Interviewer: How does a nanobody grip a site where greasy helix and strand side chains lie beside polar, glycine-rich loops? That is the problem posed by this pilin from Eubacteriales.

The target sequence is: MLTAIAIPVFTAQLEKSREATDQANLRSAYAEQMTNLLTWDGTSTITPITVTSKQTQPNWQSNNNASAIMIADGINGSNGQSGFSATAKTGGATWEIGADTTNMKITCK

The starting nanobody is: QVQLVESGGGLVQPGRSLRLSCAASGYTLSGAVVAWYRQAPGKQRELVASILRGGVTTYADSVKGRFTISRDNGKNTVYLQMNSLKPEDTAVYYCNVLFQDYWGQGTQVTVSS

The predicted pose of the binder on its target:
């Protein structure tokens, strides 16, 4: 009985740790792409940054099972969009963090 | 504390020119990426032009060749020279420091015969 309760709690904490790693990696990629866009030479292609997900479950368990989480809360480019969010991924899927030089904003696919 | 003030809008006939100004106080524009946006009634706000840290300029396809963005660091001001104005350029024009929540109040440009 105690082991049956302890295993689910331990598994949930492991998933939150994986999500924390993913969020840190996404913030790093966002910051890198923001610098690339702000210093863009007007002609070169800015290569997307690939982040491989560590999370294994749908949605963000660490954020009340939300489908998306705010990675950065500042303004992201065009039309004064508030924040930069990432939709949860599973099974080693990837996020692609790109720079949209037409709209001067950072993207997440 | 940070203020951006747009000016230079007005009512003009098609084919005429206007020069918009975006003056900053409490913030130094020389190291910033500054963009002009516009919003027409019932439309989403769209990027019109930008000036990057290295002086590189970008333009929306709809204004390329007609509009010119420039910066006067001595006056801490960014300009948008709008030539050959068309009725579809009618909008409220805003300046913004990219990735910052610093916006002006906007200046109305109306192009009408």
């Amino acid at each position: 009985m105690l082991t049956a309760i302890a295993i689910p709690v331990f598994t949930a904490q492991l998933e939150k740790s994986r999500e924390a790693t993913d969020q840190a990696n996404l913030r790093s990629a966002y910051a890198e792409q923001m610098t690339n866009l702000l210093t863009w030479d007007g002609t070169s292609t800015i290569t997307p940054i690939t982040v491989t997900s560590k999370q294994t479950q749908p949605n963000w368990q660490s954020n009340n099972n939300a489908s998306a989480i705010m990675i950065a809360d500042g303004i992201n480019g065009s039309n004064g969009q508030s924040g930069f969010s990432a939709t949860a991924k599973t099974g080693g899927a990837t996020w692609e963090i790109g720079a949209d030089t037409t709209n001067m904003k950072i993207t997440c696919k | 504390q940070v203020q951006l003030v747009e000016s230079g809008g007005g009512l003009v006939q098609p084919g005429r020119s206007l020069r918009l100004s975006c003056a900053a106080s409490g913030y130094t524009l020389s190291g910033a990426v500054v963009a002009w946006y516009r919003q027409a009634p019932g439309k989403q706000r769209e990027l019109v032009a930008s000036i990057l840290r290295g002086g590189v300029t970008t333009y929306a396809d709809s204004v390329k060749g007609r509009f010119t963005i420039s910066r006067d660091n001595g006056k801490n001001t960014v300009y948008l020279q709008m030539n050959s104005l068309k009725p579809e350029d009618t909008a409220v024009y805003y300046c913004n420091v990219l990735f910052q929540d610093y916006w002006g109040q906007g200046t109305q440009v109306t192009v009408s015969s």

Designer: It has to cover nonpolar surface while satisfying the polar groups it buries. Every structure and outcome here is a model's prediction, not an experimental finding. Numbering runs sequentially along each chain.

At the start, the binder's CDR3 sets Phe99 against target Met34, Leu37, Leu38, Asn76 and Ile106, and Leu98 against target Met104. Val33 in CDR1 and Arg53 in CDR2 meet target Leu38, while Leu52 in CDR2 touches target Trp40 and Met104. This design is the baseline until a trial improves on it.

Interviewer: Trial 1 changes the binder's Gly31 to Asp, Thr58 to Asn, Leu98 to Ile and Gln100 to Lys. What happens?

Designer: The set is predicted to be neutral, so the baseline stays. Asn58 remains on target Trp40 and adds a hydrogen bond to the target's Thr101 backbone, without net gain. Ile98 meets target Met104 as leucine does, and positions 31 and 100 remain peripheral.

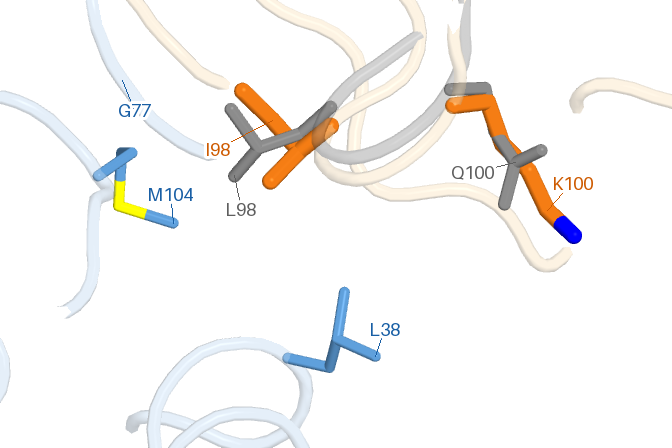
Leu98 to Ile and Gln100 to Lys, with old side chains gray, new ones orange, and target Leu38, Gly77 and Met104 blue. In every panel, a dashed line is a polar contact in that particular model; the text counts only contacts that most of the models share.

Interviewer: What about Arg53 to Val, Val56 to Asp, Leu98 to Tyr and Phe99 to Ser?

Designer: They are predicted to be strongly deleterious, and no reliable complex emerges. Serine probably cannot cover the hydrophobic patch under Phe99, and Asp56 in CDR2 might repel target Asp41, but no edit is isolated.

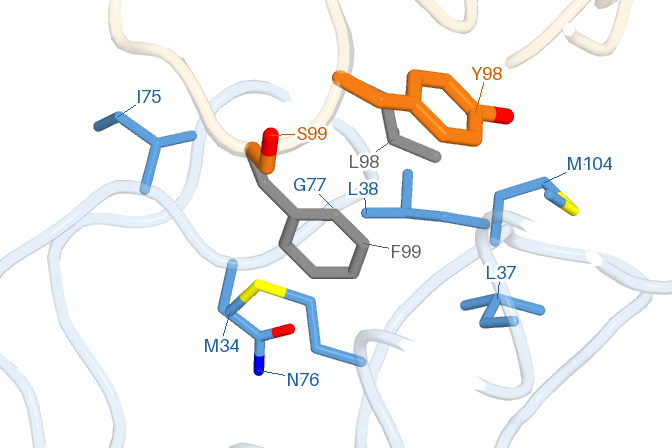
Phe99 to Ser and Leu98 to Tyr, overlaid on the baseline pose near target Met34, Leu37, Leu38 and Met104.

Interviewer: Trial 3 takes Leu52 to Tyr and Val56 to Gln.

Designer: The prediction is neutral. Tyr52 keeps target Trp40, trades Met104 for Leu37 and hydrogen-bonds to the Thr101 backbone. Position 56 moves from target Asp41 to Gly42. Binder Val33 and Ala35 pick up target Met104, so the rearrangements may simply balance.

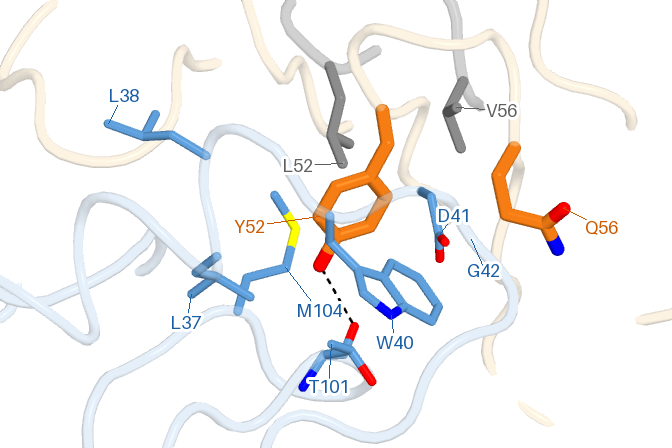
Leu52 to Tyr and Val56 to Gln near target Leu37, Trp40, Gly42 and Thr101.

Interviewer: And Leu52 to Lys with Leu98 to Ile?

Designer: That pair is predicted to be strongly deleterious, leaving no dependable binding geometry. Ile98 is tolerated in trial 1, so I suspect the lysine, which would put a charge against target Trp40 and Met104.

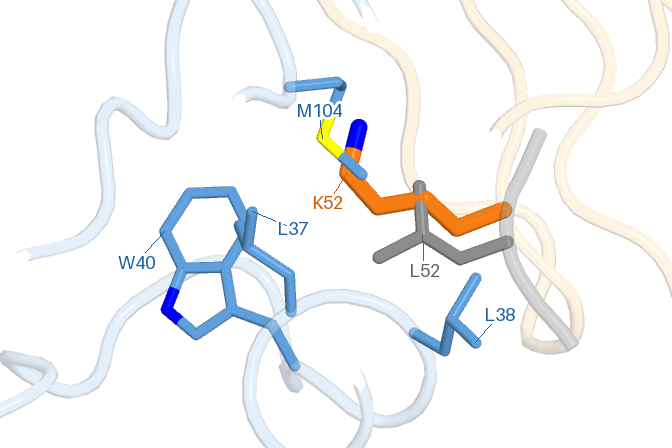
Leu52 to Lys beside target Trp40 and Met104.

Interviewer: Trial 5 combines Val33 to Ile, Val56 to Ile, Leu98 to Ile and Gln100 to Arg.

Designer: Conservative as they look, together they are predicted to be strongly deleterious. The original residues lie by target Leu38, Asp41, Met104 and Ile75, respectively. The variant cannot be placed reliably, so contacts offer no explanation.

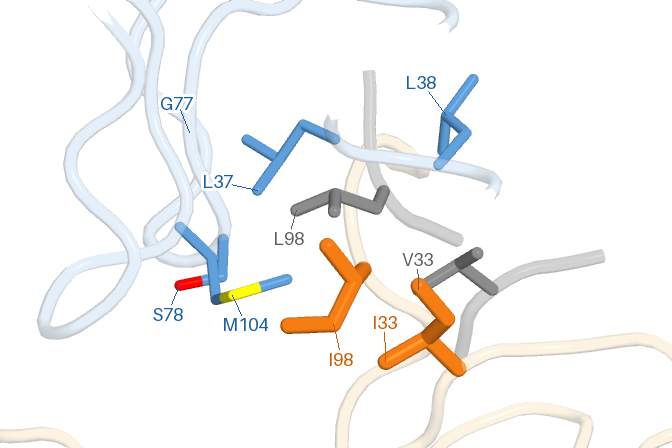
Val33 to Ile and Leu98 to Ile near target Leu37, Leu38 and Met104.

Interviewer: How do Gln100 to Lys and Asp101 to Gln fare in CDR3?

Designer: They are predicted to be beneficial, and both enter the baseline. Position 100 goes from grazing target Ile75 to a backbone-to-backbone hydrogen bond with it. Position 101 leaves Ile75 and hydrogen-bonds to target Asp73, at both side chain and backbone. An amide can donate hydrogen bonds where a carboxylate would be repelled, which plausibly helps. Framework Leu47 also gains a backbone bond with target Ser78.

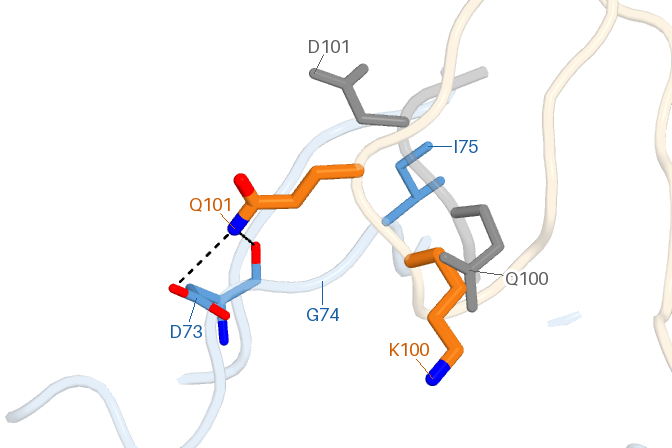
Asp101 to Gln and Gln100 to Lys with target Asp73, Gly74 and Ile75.

Interviewer: Trial 7 changes Arg53 to Phe and Val97 to Tyr.

Designer: The predicted effect is deleterious. Phe53 keeps a backbone bond with target Leu38, but its packing moves to Thr39. Tyr97 in CDR3 loses valine's faint touch on target Ile75, and framework Tyr37 loses its hold on target Gly77, Ser78 and Asn79. Either edit could be responsible.

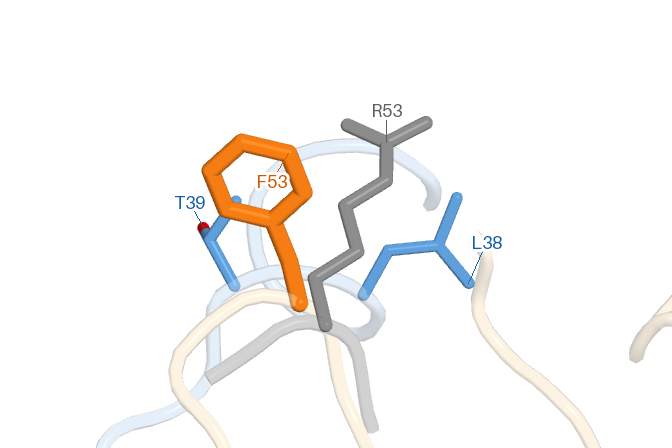
Arg53 to Phe beside target Leu38 and Thr39.

Interviewer: What of Val33 to Leu with Leu98 to Trp?

Designer: Strongly deleterious, by prediction, with no trustworthy docking. The old side chains rest on target Leu38 and Met104, and the larger ones may overcrowd that space.

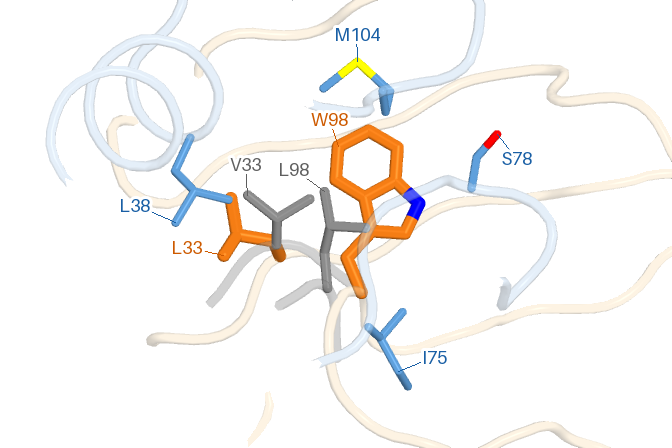
Leu98 to Trp and Val33 to Leu near target Leu38, Ile75 and Met104.

Interviewer: Trial 9 pairs Asn96 to Ser with Leu98 to Ile, both in CDR3.

Designer: This is predicted to be beneficial, and both edits carry forward. Ser96 touches target Ile75 more lightly than asparagine does, and Ile98 keeps target Met104. Framework Gln44 gains target Asn79, while binder Phe99 loses target Asn76. A smaller residue at 96 may let the loop settle, but the contacts don't clearly explain the gain.

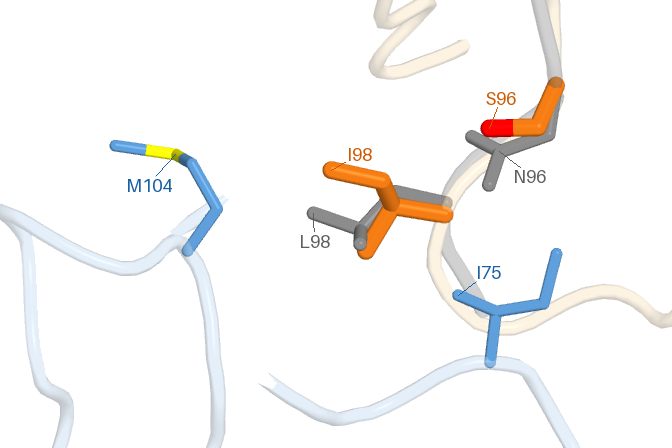
Leu98 to Ile and Asn96 to Ser with target Ile75 and Met104.

Interviewer: Next are Val33 to Ala, Ser50 to Phe, Ile98 to Lys and Gln101 to Asn.

Designer: The prediction is strongly deleterious, and the binder's placement is uncertain. Lys98 could bury a charge against target Met104, and Phe50 in CDR2 could crowd it. The shorter Ala33 and Asn101 may fall short of target Leu38 and Asp73.

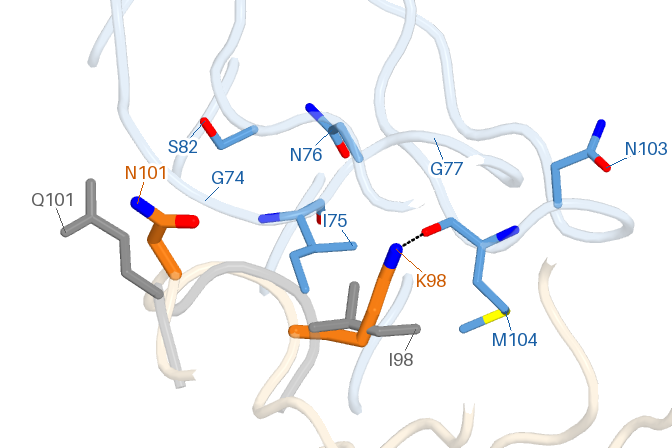
Ile98 to Lys and Gln101 to Asn near target Gly74, Ile75 and Met104.

Interviewer: Trial 11 takes Val56 to Ile and Thr58 to Arg, in CDR2.

Designer: These are predicted to be strongly deleterious. Arg58 turns threonine's light touches into packing on target Trp40 and a bond to the Thr101 backbone. However, position 56 loses Trp40, and binder Leu47 loses target Met104. The new hydrogen bond may not repay the lost packing.

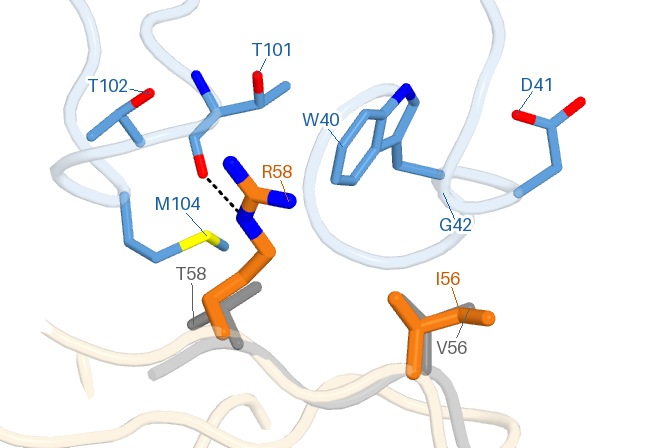
Val56 to Ile and Thr58 to Arg with target Trp40, Asp41 and Thr101.

Interviewer: And Val56 to Ile with Val97 to Met?

Designer: A deleterious result is predicted. Ile56 retains target Asp41 but loses Trp40 and Gly42. Met97, like valine, only skims target Ile75, and binder Gln101 loses packing against target Asp73. Ile56 recurs in unfavorable trials, though never alone.

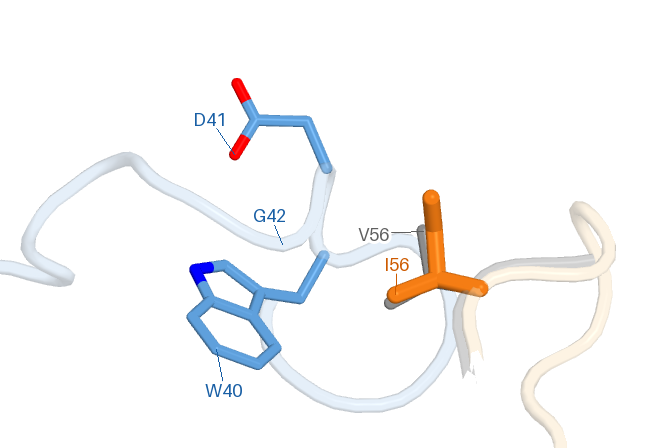
Val56 to Ile beside target Trp40, Asp41 and Gly42.

Interviewer: Trial 13 brings Gly31 to Asp, Val33 to Ile, Gly55 to Asp and Ile98 to Met.

Designer: The combination is predicted to be beneficial and becomes the baseline. Ile33 reaches target Leu37 as well as Leu38, and the flexible Met98 adds target Ile75 to Met104. Asp31 in CDR1 only brushes target Leu38, and Asp55 in CDR2 finds no lasting partner, so broader hydrophobic packing is the likelier cause.

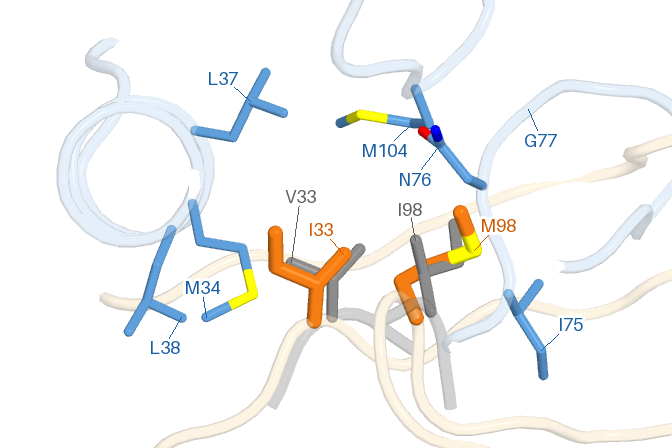
Val33 to Ile and Ile98 to Met with target Leu37, Leu38, Ile75 and Met104.

Interviewer: What follows from Met98 to Ile and Gln101 to Asp?

Designer: They are predicted to be strongly deleterious. Position 98 loses target Ile75, position 101 loses its bonds to target Asp73, and the binder shifts. Its Tyr37 also lets go of the target's Gly77 backbone. Shorter reach and repulsion between the aspartates could both contribute.

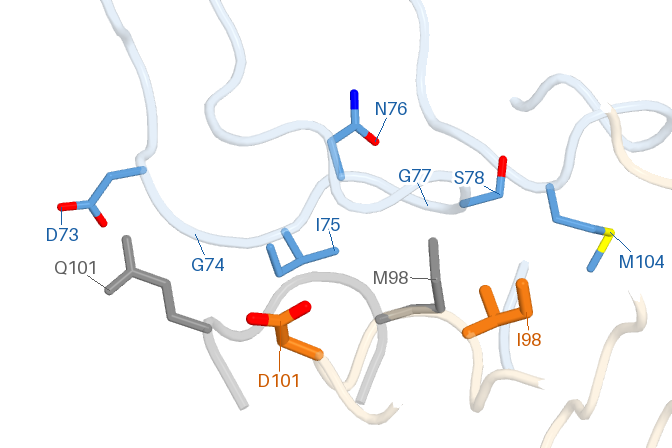
Met98 to Ile and Gln101 to Asp near target Asp73, Ile75 and Met104.

Interviewer: Trial 15 changes Ile33 to Leu and Gln101 to Lys.

Designer: The computed outcome is strongly deleterious, with no convincing complex. Leucine branches differently and may fit target Leu37 and Leu38 poorly. Lysine complements the charge of target Asp73, but may not reproduce glutamine's hydrogen-bond geometry.

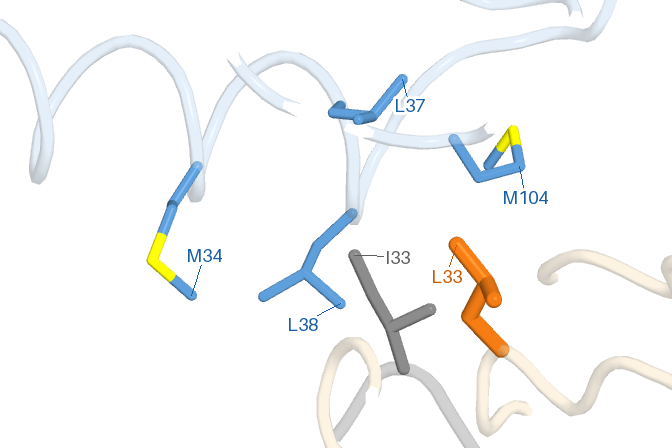
Ile33 to Leu beside target Met34, Leu37 and Leu38.

Interviewer: Consider Ile33 to Val, Met98 to Leu, Lys100 to Arg and Gln101 to Asp.

Designer: That set is predicted to be deleterious. Val33 loses target Leu37, Leu98 loses target Met104, and Asp101 loses target Asp73. Arg100 keeps the bond to target Ile75, consistent with a contact made through the backbone.

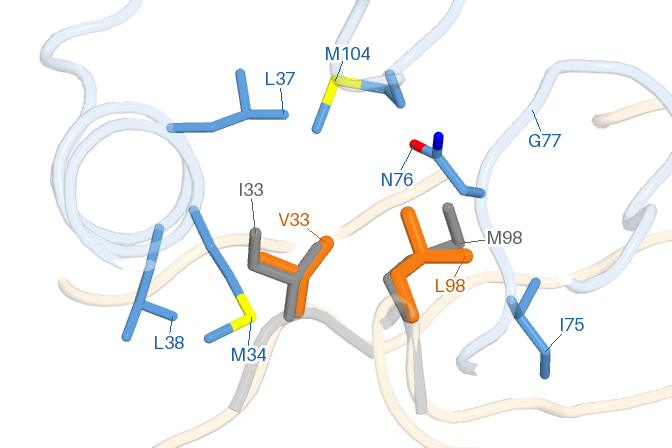
Ile33 to Val and Met98 to Leu with target Leu37, Leu38, Ile75 and Met104.

Interviewer: Trial 17 takes Arg53 to Leu and Val56 to Phe.

Designer: Here the prediction is strongly deleterious. Leu53 preserves the contacts with target Leu38, and Phe56 adds target Trp40 and Gly42 to Asp41. Binder Tyr37 loses target Ile75, but that hardly explains so large a drop.

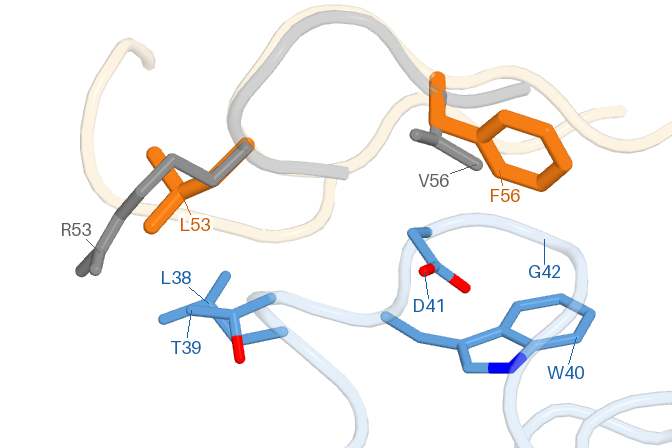
Val56 to Phe and Arg53 to Leu near target Leu38, Trp40, Asp41 and Gly42.

Interviewer: What about Asp31 to Gly with Ile33 to Val?

Designer: Reverting them is predicted to be deleterious. Gly31 loses a glancing contact with target Leu38, and Val33 no longer reaches target Leu37. So this half of trial 13 matters, probably through isoleucine's extra carbon, although Asp31 may contribute.

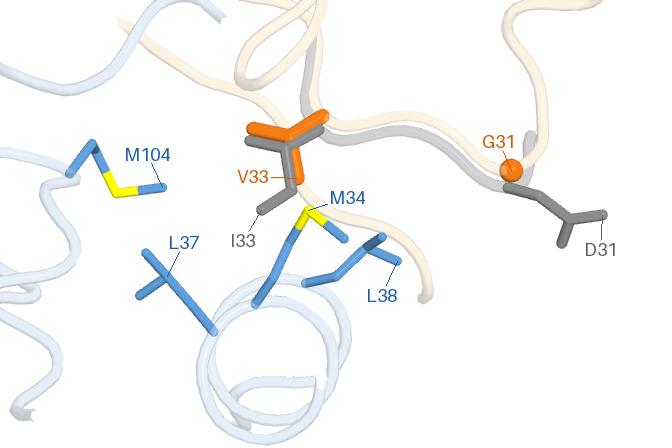
Ile33 to Val and Asp31 to Gly with target Leu37 and Leu38.

Interviewer: Trial 19 pairs Ile33 to Phe with Ser50 to Arg.

Designer: Together they are predicted to be strongly deleterious, and no credible arrangement appears. A ring may be too bulky against target Leu37 and Leu38, while arginine brings size and charge where serine just reaches target Met104.

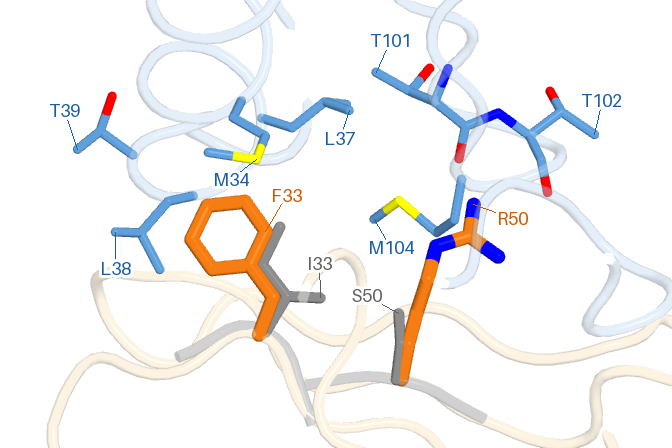
Ile33 to Phe and Ser50 to Arg, overlaid on the baseline pose near target Leu37, Leu38 and Met104.

Interviewer: Which design is best overall?

Designer: The one from trial 13, predicted to be far better than the start, with a confidently modelled interface. It carries Asp31, Ile33, Asp55, Ser96, Met98, Lys100 and Gln101.

Its sequence is: QVQLVESGGGLVQPGRSLRLSCAASGYTLSDAIVAWYRQAPGKQRELVASILRGDVTTYADSVKGRFTISRDNGKNTVYLQMNSLKPEDTAVYYCSVMFKQYWGQGTQVTVSS

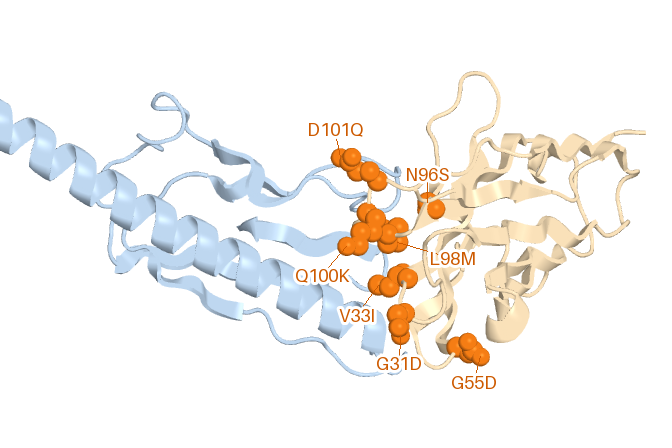
The final complex, with the target pale blue, the binder pale orange and side chains changed from the start as orange spheres.

Interviewer: So what does this target want from a binder?

Designer: The predictions favor a closely fitted hydrophobic center. The binder's Ile33 covers target Leu37 and Leu38, Met98 spans target Ile75 and Met104, and Phe99 lies on target Met34, Leu37 and Ile106. Position 52 accepts leucine or tyrosine against target Trp40.

Around that center, they favor hydrogen bonds: glutamine's amide at 101 to target Asp73, framework Tyr37 to target Gly77, and the backbones of binder 47, 53 and 100 to target Ser78, Leu38 and Ile75, respectively.

They disfavor designs with lysine at 52 or 98, aromatics at 33 or 98, bulk at 50, isoleucine or phenylalanine at 56, or replacements for Arg53, Phe99 or Gln101. Those edits all come in combinations, so each warning is an inference.